Student: The target is a glyoxalase from Catenulispora: MTALALDHVGINVPETSFPFWQELLRHLGASLELDGNHFDAHISDGTFLCVTATKEPHAGAGYHRRRTGLSHLALRLRTREDVAALVSDFLEPRGIKPLYGGPTDYDYAPGYFALYFEDPSRLKIEIMTSKVQA

The starting design is this nanobody: QVQLQESGGGLVQAGGSLRLSCAASGTTDDIDLMGWYRQAPGKEREFVATILYDGGKSYADSVKGRFTISRDNAKNTVYLQMNSLKPEDTAVYYCAVYDDDSYDPTYWGQGTQVTVSS

The two are predicted to dock like this:
């Protein structure tokens, strides 16, 4: 039996969303390696997120989370307090309202606590924690 | 505009069960979050349970283990199975749908009365 782990994911975001992703991932403590319209964000040992600003001729299609493609992205923090603090420390200063009324418990796993919000293109972002830690 | 039609309320003895239903109409989009709230006489409306389109569920502490929320996405219908009912569960139960941009539910049903006699 071979152990499987996620190594990385690449996402393309509109140019208007590119600075938002830099700010968010730096705020969450990722190390960023920026090169023009692209950066790698190192999230945990060996796992990273690649973010690229979409350019012509491909920019016209836009993003919609209900279309075939990426529906949302979930990132894990260590504690419920870290998840809750993102509302006051990152969302509120930027005028971003949480989806679904703010962070709350879900029955996906023991202690699962999740905050949902959107980037500028309405890409859904989930920031969560649970008792099952990485 | 989303319209919500609730059913299934009634009078039941303590320890009994009821199943509430709420069908949503008036939209072509899938509804991400549906839920139930309740209001007892002289009290504020309180959260009971919510369910996401993908089945993630959240419950108030007072109903955990007794109530089960579920949904049928093809029918845009949410259900609340209420078991081991207590007199303190007596309330008007409201179906609710959240607006993407608000902390609070945006669309409400007209409510269905649940009365639990001792």
């Amino acid at each position: 039996m071979t152990a499987l782990a996620l190594d990385h994911v690449g996402i393309n975001v509109p140019e208007t969303s590119f600075p938002f992703w830099q700010e968010l991932l730096r705020h969450l403590g990722a190390s960023l390696e920026l090169d023009g319209n692209h950066f790698d964000a190192h999230i945990s040992d060996g796992t990273f997120l690649c973010v690229t600003a979409t350019k012509e001729p491909h920019a016209g299609a836009g993003y919609h989370r209900r279309r075939t493609g990426l529906s949302h992205l979930a990132l894990r923090l260590r504690t419920r307090e870290d998840v809750a603090a993102l509302v006051s420390d990152f969302l509120e200063p930027r005028g971003i309202k949480p989806l679904y009324g703010g962070p709350t418990d879900y029955d996906y796993a023991p202690g699962y606590f999740a905050l949902y919000f959107e980037d500028p293109s309405r890409l859904k972002i989930e920031i969560m924690t649970s008792k099952v830690q990485a | 505009q989303v319209q919500l039609q609730e059913s299934g309320g009634g009078l039941v003895q303590a320890g009994g069960s009821l199943r509430l239903s709420c069908a949503a109409s008036g939209t072509t989009d899938d509804i991400d979050l549906m839920g139930w709230y309740r209001q007892a006489p002289g009290k504020e409306r309180e959260f009971v349970a919510t369910i996401l389109y993908d089945g993630g569920k959240s419950y108030a502490d007072s109903v955990k283990g007794r109530f089960t929320i579920s949904r049928d996405n093809a029918k845009n219908t949410v259900y609340l199975q209420m078991n081991s009912l207590k007199p303190e569960d007596t309330a008007v139960y409201y179906c609710a749908v959240y607006d993407d941009d608000s902390y609070d539910p945006t669309y409400w049903g007209q409510g269905t009365q649940v009365t639990v006699s001792s």

Tutor: All the structures and binding effects here come from computation rather than measurement.

Student: Numbering straight along each chain, the first round is L52V in the nanobody's CDR2. What happens?

Tutor: Predicted binding is sharply reduced. L52 rests against the target's Y100 and Y106, and with valine no reliable complex emerges. Valine is shorter and branches beside the backbone, so it probably cannot reach far enough to fill the space by those rings. The starting design remains the running best.

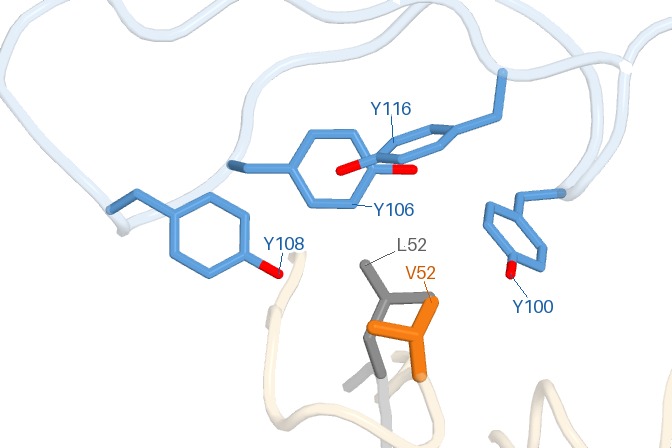
L52V near target Y100, Y106, Y108 and Y116, with the old side chain gray, the new one orange and target residues blue. Here and below, any dashes link polar atoms that lie close in one sampled model; the text goes by what most predictions agree on, which may be fewer bonds.

Student: What about L52V+G56W, both in CDR2?

Tutor: Again, predicted binding is greatly reduced, with no dependable pose. G56 only grazes target Y106, D107 and Y108, and tryptophan does not make up for the shortened leucine. Since L52V is so damaging alone, we learn little about the tryptophan itself.

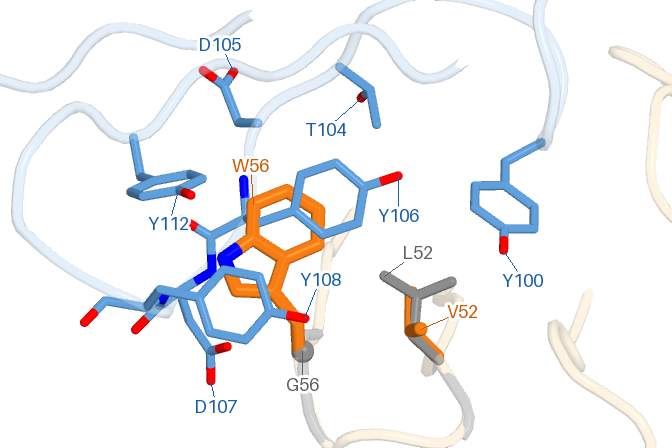
L52V+G56W laid onto the earlier pose, near target Y100, Y106, D107 and Y108.

Student: And D54L+G56V, in the same loop?

Tutor: That pair leaves predicted binding much reduced. D54 lies against target Y108 and hydrogen-bonds to it, while the variant has no trustworthy placement. Leucine cannot make that side-chain bond, and valine may restrict a turn that glycine allows. Either could be responsible.

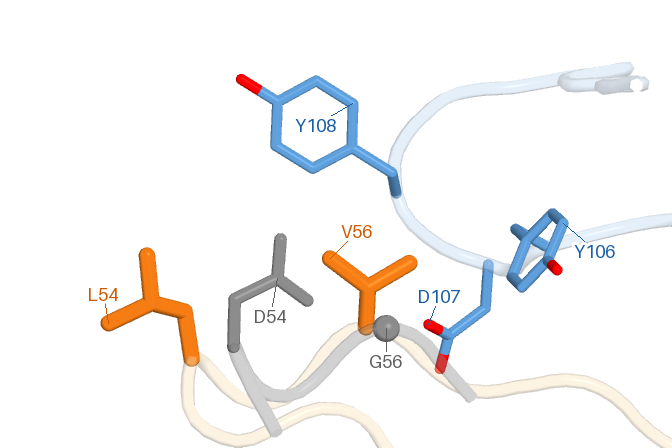
D54L+G56V beside target Y106, D107 and Y108.

Student: How does L33Q+S102P+Y103F fare, spanning CDR1 and CDR3?

Tutor: Predicted binding is essentially unchanged. Q33 leans on target Y100 as leucine did. P102 meets target L99, where serine had no lasting contact, and F103 lies against K97, whereas tyrosine only brushed P98 and G101. These nonpolar contacts bring no net benefit, so the mutations are not kept.

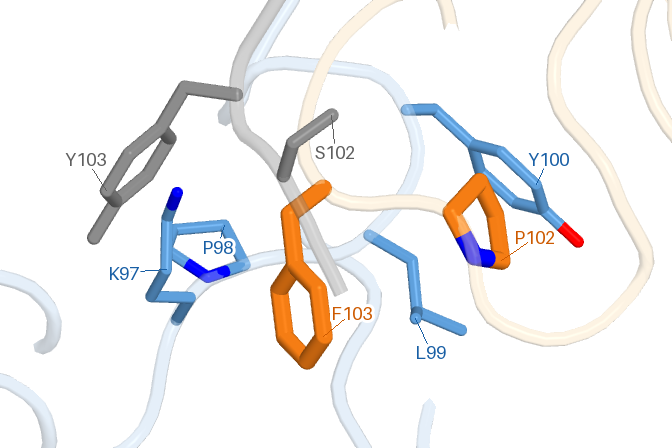
S102P+Y103F near target K97, P98, L99 and Y100, with the old binder laid onto the new pose.

Student: What does L33M+S102D do in those same loops?

Tutor: It leaves predicted binding about level. Methionine preserves the contact with target Y100, so position 33 seems to accept several uncharged side chains of similar reach. D102, like serine, finds no steady partner. The binder's I31 gains a backbone hydrogen bond to target R66, but the running best stays the same.

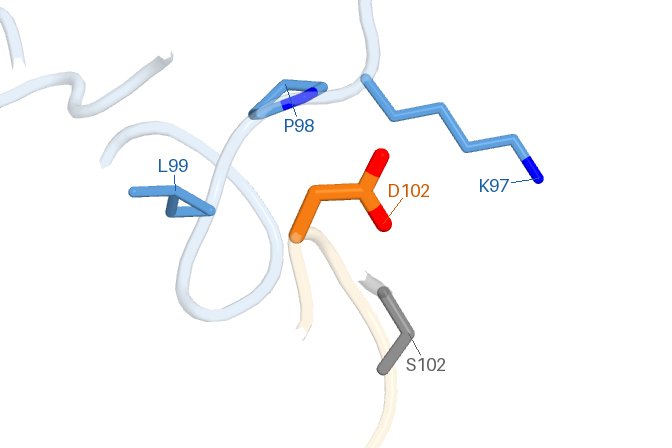
S102D near target K97, P98 and L99, with the old binder laid onto the new pose.

Student: Next is G55H+Y103S, in CDR2 and CDR3.

Tutor: There is no real change in predicted binding. H55 skims target D107, just as glycine did. S103 forms a backbone-to-backbone hydrogen bond with target G101, which tyrosine hardly reached. A smaller side chain may let the main chains approach, but the pair offers no advantage and is set aside.

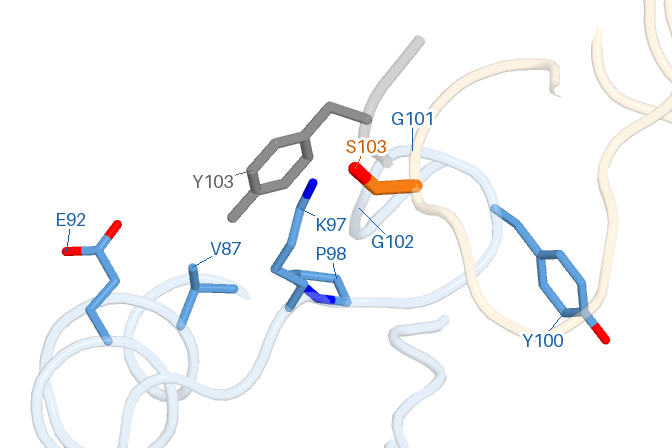
Y103S near target K97, P98, Y100 and G101.

Student: And D30Y, in CDR1?

Tutor: Predicted binding holds steady. Position 30 keeps its backbone hydrogen bond to target R66, and the tyrosine also lies against that arginine. A main-chain bond needs no particular side chain, which may explain the tolerance. The added contact earns nothing evident, so D30 stays.

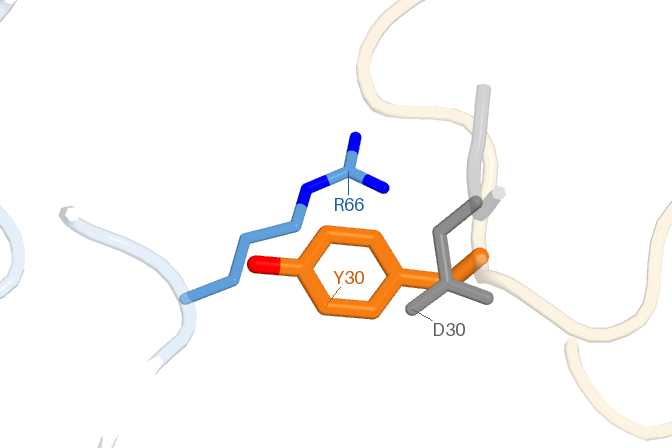
D30Y beside target R66.

Student: What comes of G55L+G56D in CDR2?

Tutor: A large reduction in predicted binding. Both glycines make only glancing contact around target D107, yet without them no convincing complex forms. The loop may need their flexibility, or the new aspartate may repel D107. Histidine was tolerated at 55, so glycine is not strictly required there.

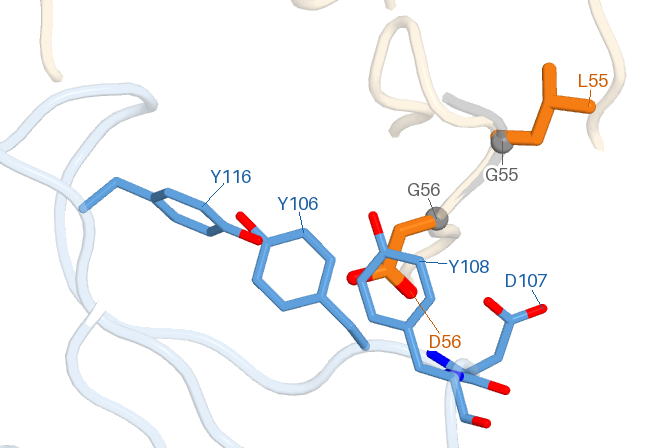
G55L+G56D laid onto the earlier pose, near target Y106, D107 and Y108.

Student: How about Y98W+D100L+Y103S, all in CDR3?

Tutor: Predicted binding is improved, making this the running best. The binder's L100 gives up aspartate's salt bridge to target R65, but bonds to it through the backbone and rests against R66. S103 contacts target K97 and again pairs with the G101 backbone. W98 has no steady contact, although Y98 touched target Y100.

Student: Does anything shift elsewhere?

Tutor: Target R66 gains backbone bonds from the binder's D29 and I31, loses the one from D30, and now meets Y53. The loops may settle better around that arginine, whose long stem suits nonpolar neighbours. No single mutation can take the credit.

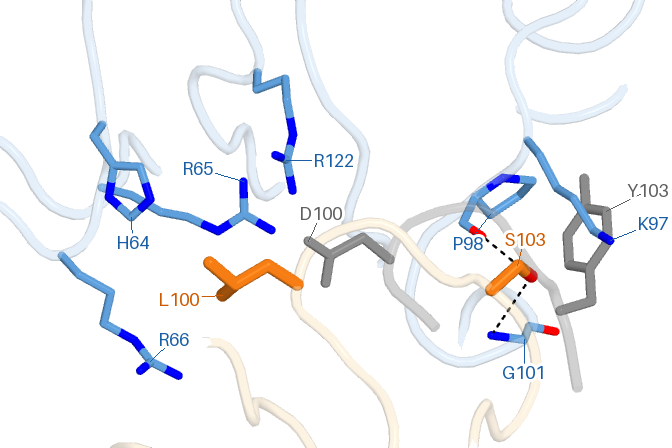
D100L+Y103S near target R65, R66, K97 and G101, with the old binder laid onto the new pose.

Student: On that background, what does Y53W+S103E do, in CDR2 and CDR3?

Tutor: Predicted binding is heavily reduced, and the pose becomes uncertain. Y53 lay against target R66, while S103 engaged K97 and G101. Tryptophan might crowd the arginine, or glutamate might be awkward near the backbone pairing, despite the nearby lysine. Neither mutation is kept.

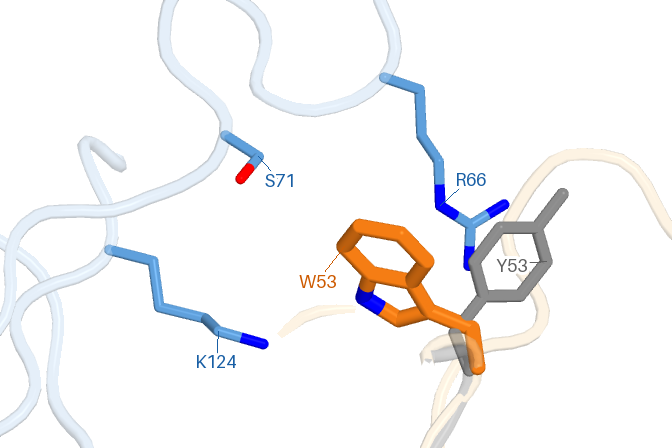
Y53W laid onto the earlier pose, near target R66, S71 and K124.

Student: And D54I alone, in CDR2?

Tutor: It reduces predicted binding, so it is dropped. Aspartate's hydrogen bond to target Y108 disappears, and isoleucine scarcely reaches the ring. The binder's L52 also loses contact with Y108, and its S58 with Y106, while its D101 sits near the like-charged target E118. Position 54 appears to need a polar group.

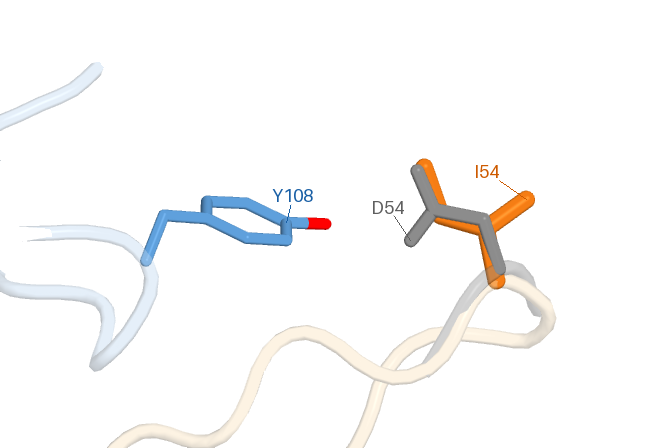
D54I beside target Y108.

Student: What happens with D32N+D104N, in CDR1 and CDR3?

Tutor: Predicted binding falls steeply, leaving no credible pose. D32 touched and hydrogen-bonded to target Y100, and the binder's D104 formed a salt bridge with target K97. Asparagine keeps roughly the shape but removes the charge. Losing either acid could matter, and this round cannot separate them.

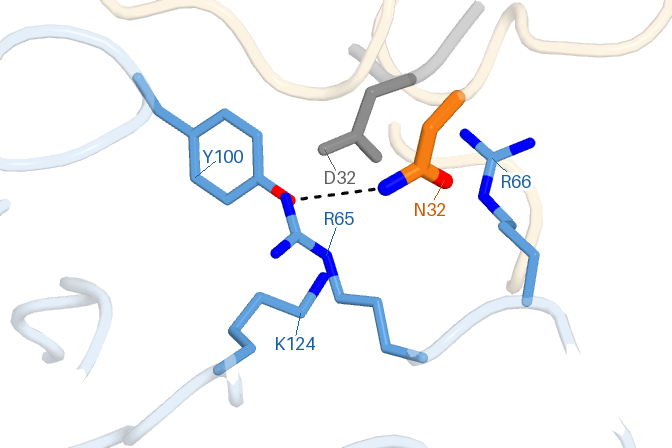
D32N near target R65, R66, Y100 and K124.

Student: And D32V+G56S, in CDR1 and CDR2?

Tutor: Here too predicted binding is strongly reduced, with no well-defined complex. Valine cannot reproduce D32's hydrogen bond to target Y100, and serine replaces the glycine skirting Y106, D107 and Y108. Both positions have featured in other large losses, but never alone, so the cause stays open.

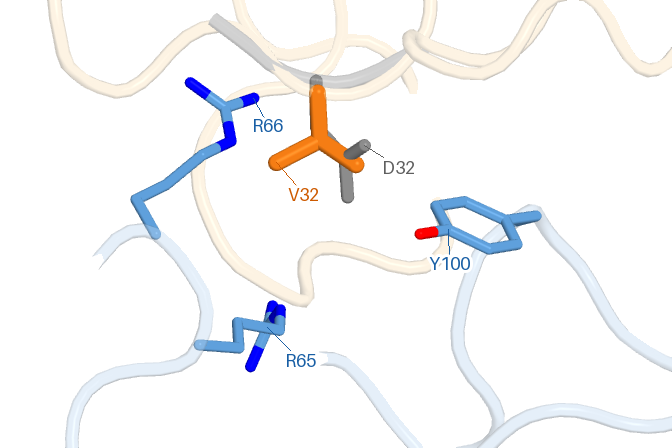
D32V laid onto the earlier pose, near target R65, R66 and Y100.

Student: What about D54E+D104N, in CDR2 and CDR3?

Tutor: The pair improves predicted binding and becomes the running best. E54 exchanges the hydrogen bond to target Y108 for a salt bridge with K124, plausibly because glutamate reaches further. N104 gives up the bridge to target K97 and has no lasting partner. The binder's D32 gains a salt bridge with target R66, while S58 loses contact with Y106.

Student: Does that shed light on D32N+D104N?

Tutor: It points to D32N as the likelier cause of that loss, since N104 is tolerated here. Still, neither of this round's mutations is tested alone.

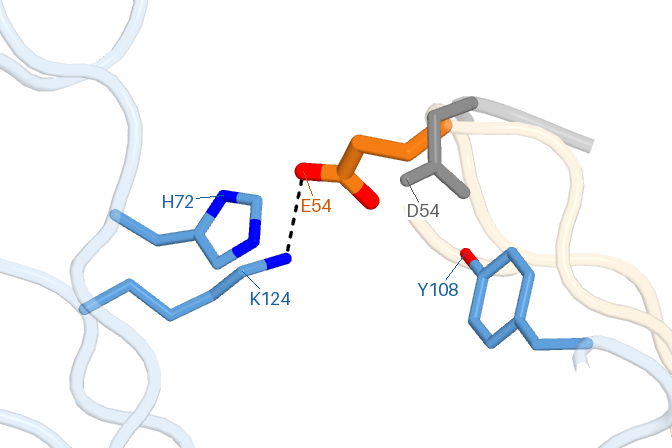
D54E near target H72, Y108 and K124.

Student: How does G55V in CDR2 turn out?

Tutor: Predicted binding is reduced severely, and the binder has no reliable position. G55 only brushes target D107 and Y108, so lost contacts hardly explain it. Valine's branching next to the backbone may strain the turn in a way histidine did not, though histidine was tried in an earlier design. Glycine stays.

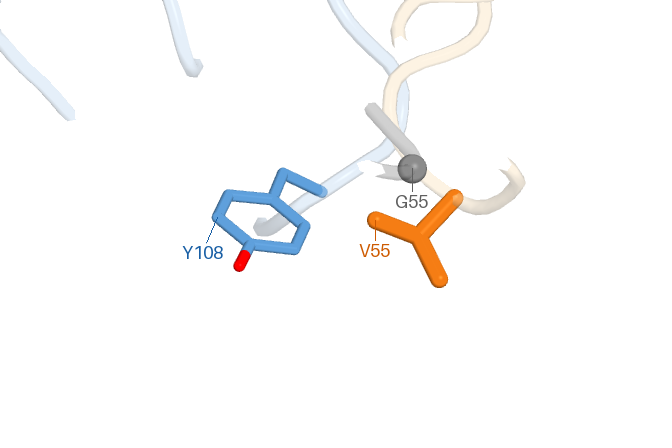
G55V beside target Y108.

Student: And D101S, in CDR3?

Tutor: Predicted binding is improved, and this is the new running best. The binder's D101 had a salt bridge with target R122, whereas serine hydrogen-bonds to both R122 and E118. A neutral hydroxyl probably suits these opposite charges better than an acid that attracts one and repels the other. The binder's L100 loses a backbone bond to R122, but W98 now rests against target Y100, and S102 pairs with that tyrosine's backbone.

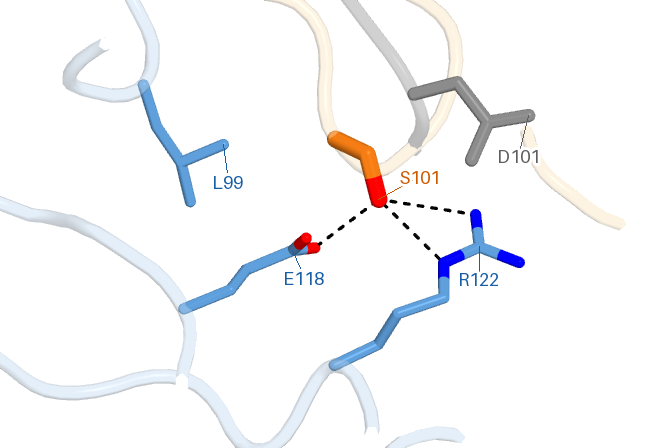
D101S near target L99, E118 and R122.

Student: Which design is best overall?

Tutor: That one, carrying D54E+Y98W+D100L+D101S+Y103S+D104N. Its predicted binding is greatly improved over the start, and its modelled interface is confident. Its sequence is: QVQLQESGGGLVQAGGSLRLSCAASGTTDDIDLMGWYRQAPGKEREFVATILYEGGKSYADSVKGRFTISRDNAKNTVYLQMNSLKPEDTAVYYCAVWDLSSSNPTYWGQGTQVTVSS

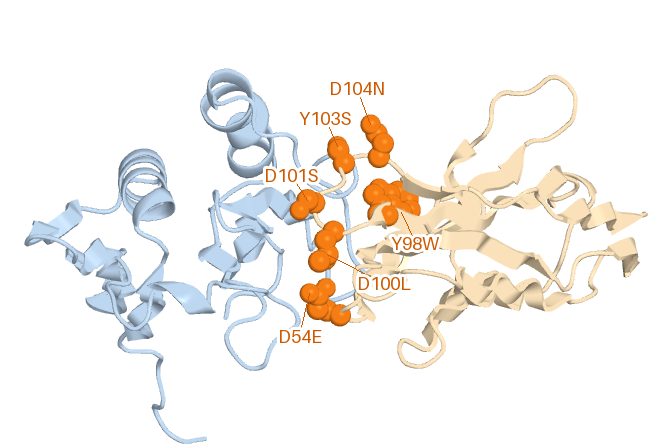
The whole final complex, with the target pale blue, the binder pale orange and side chains that differ from the start as orange spheres.

Student: So what does this target want from a binder?

Tutor: The predictions favor nonpolar cover for its tyrosines. The binder's L52 meets target Y100, Y106, Y108 and Y116, while L33 and W98 also cover Y100. Leucine is preferred over valine at 52, but 33 seems more forgiving.

Around that core, they favor well-placed charges: the binder's D32 by target R65, R66 and Y100, E54 reaching K124, and K57 pairing with D107. At 101, they prefer a small neutral hydroxyl between target E118 and R122.

Backbone bonds complete the modelled interface. The binder's D29 and I31 hold target R66, which Y53 also touches. Binder residues 56 to 58 run along target D105 to Y108, and S102 and S103 pair with target Y100 and G101.

The predictions argue against hydrophobic residues at 54, valine at 55 and an acid at 101. Replacing D32, Y53 or G56 also looks risky, though that evidence comes only from combined mutations.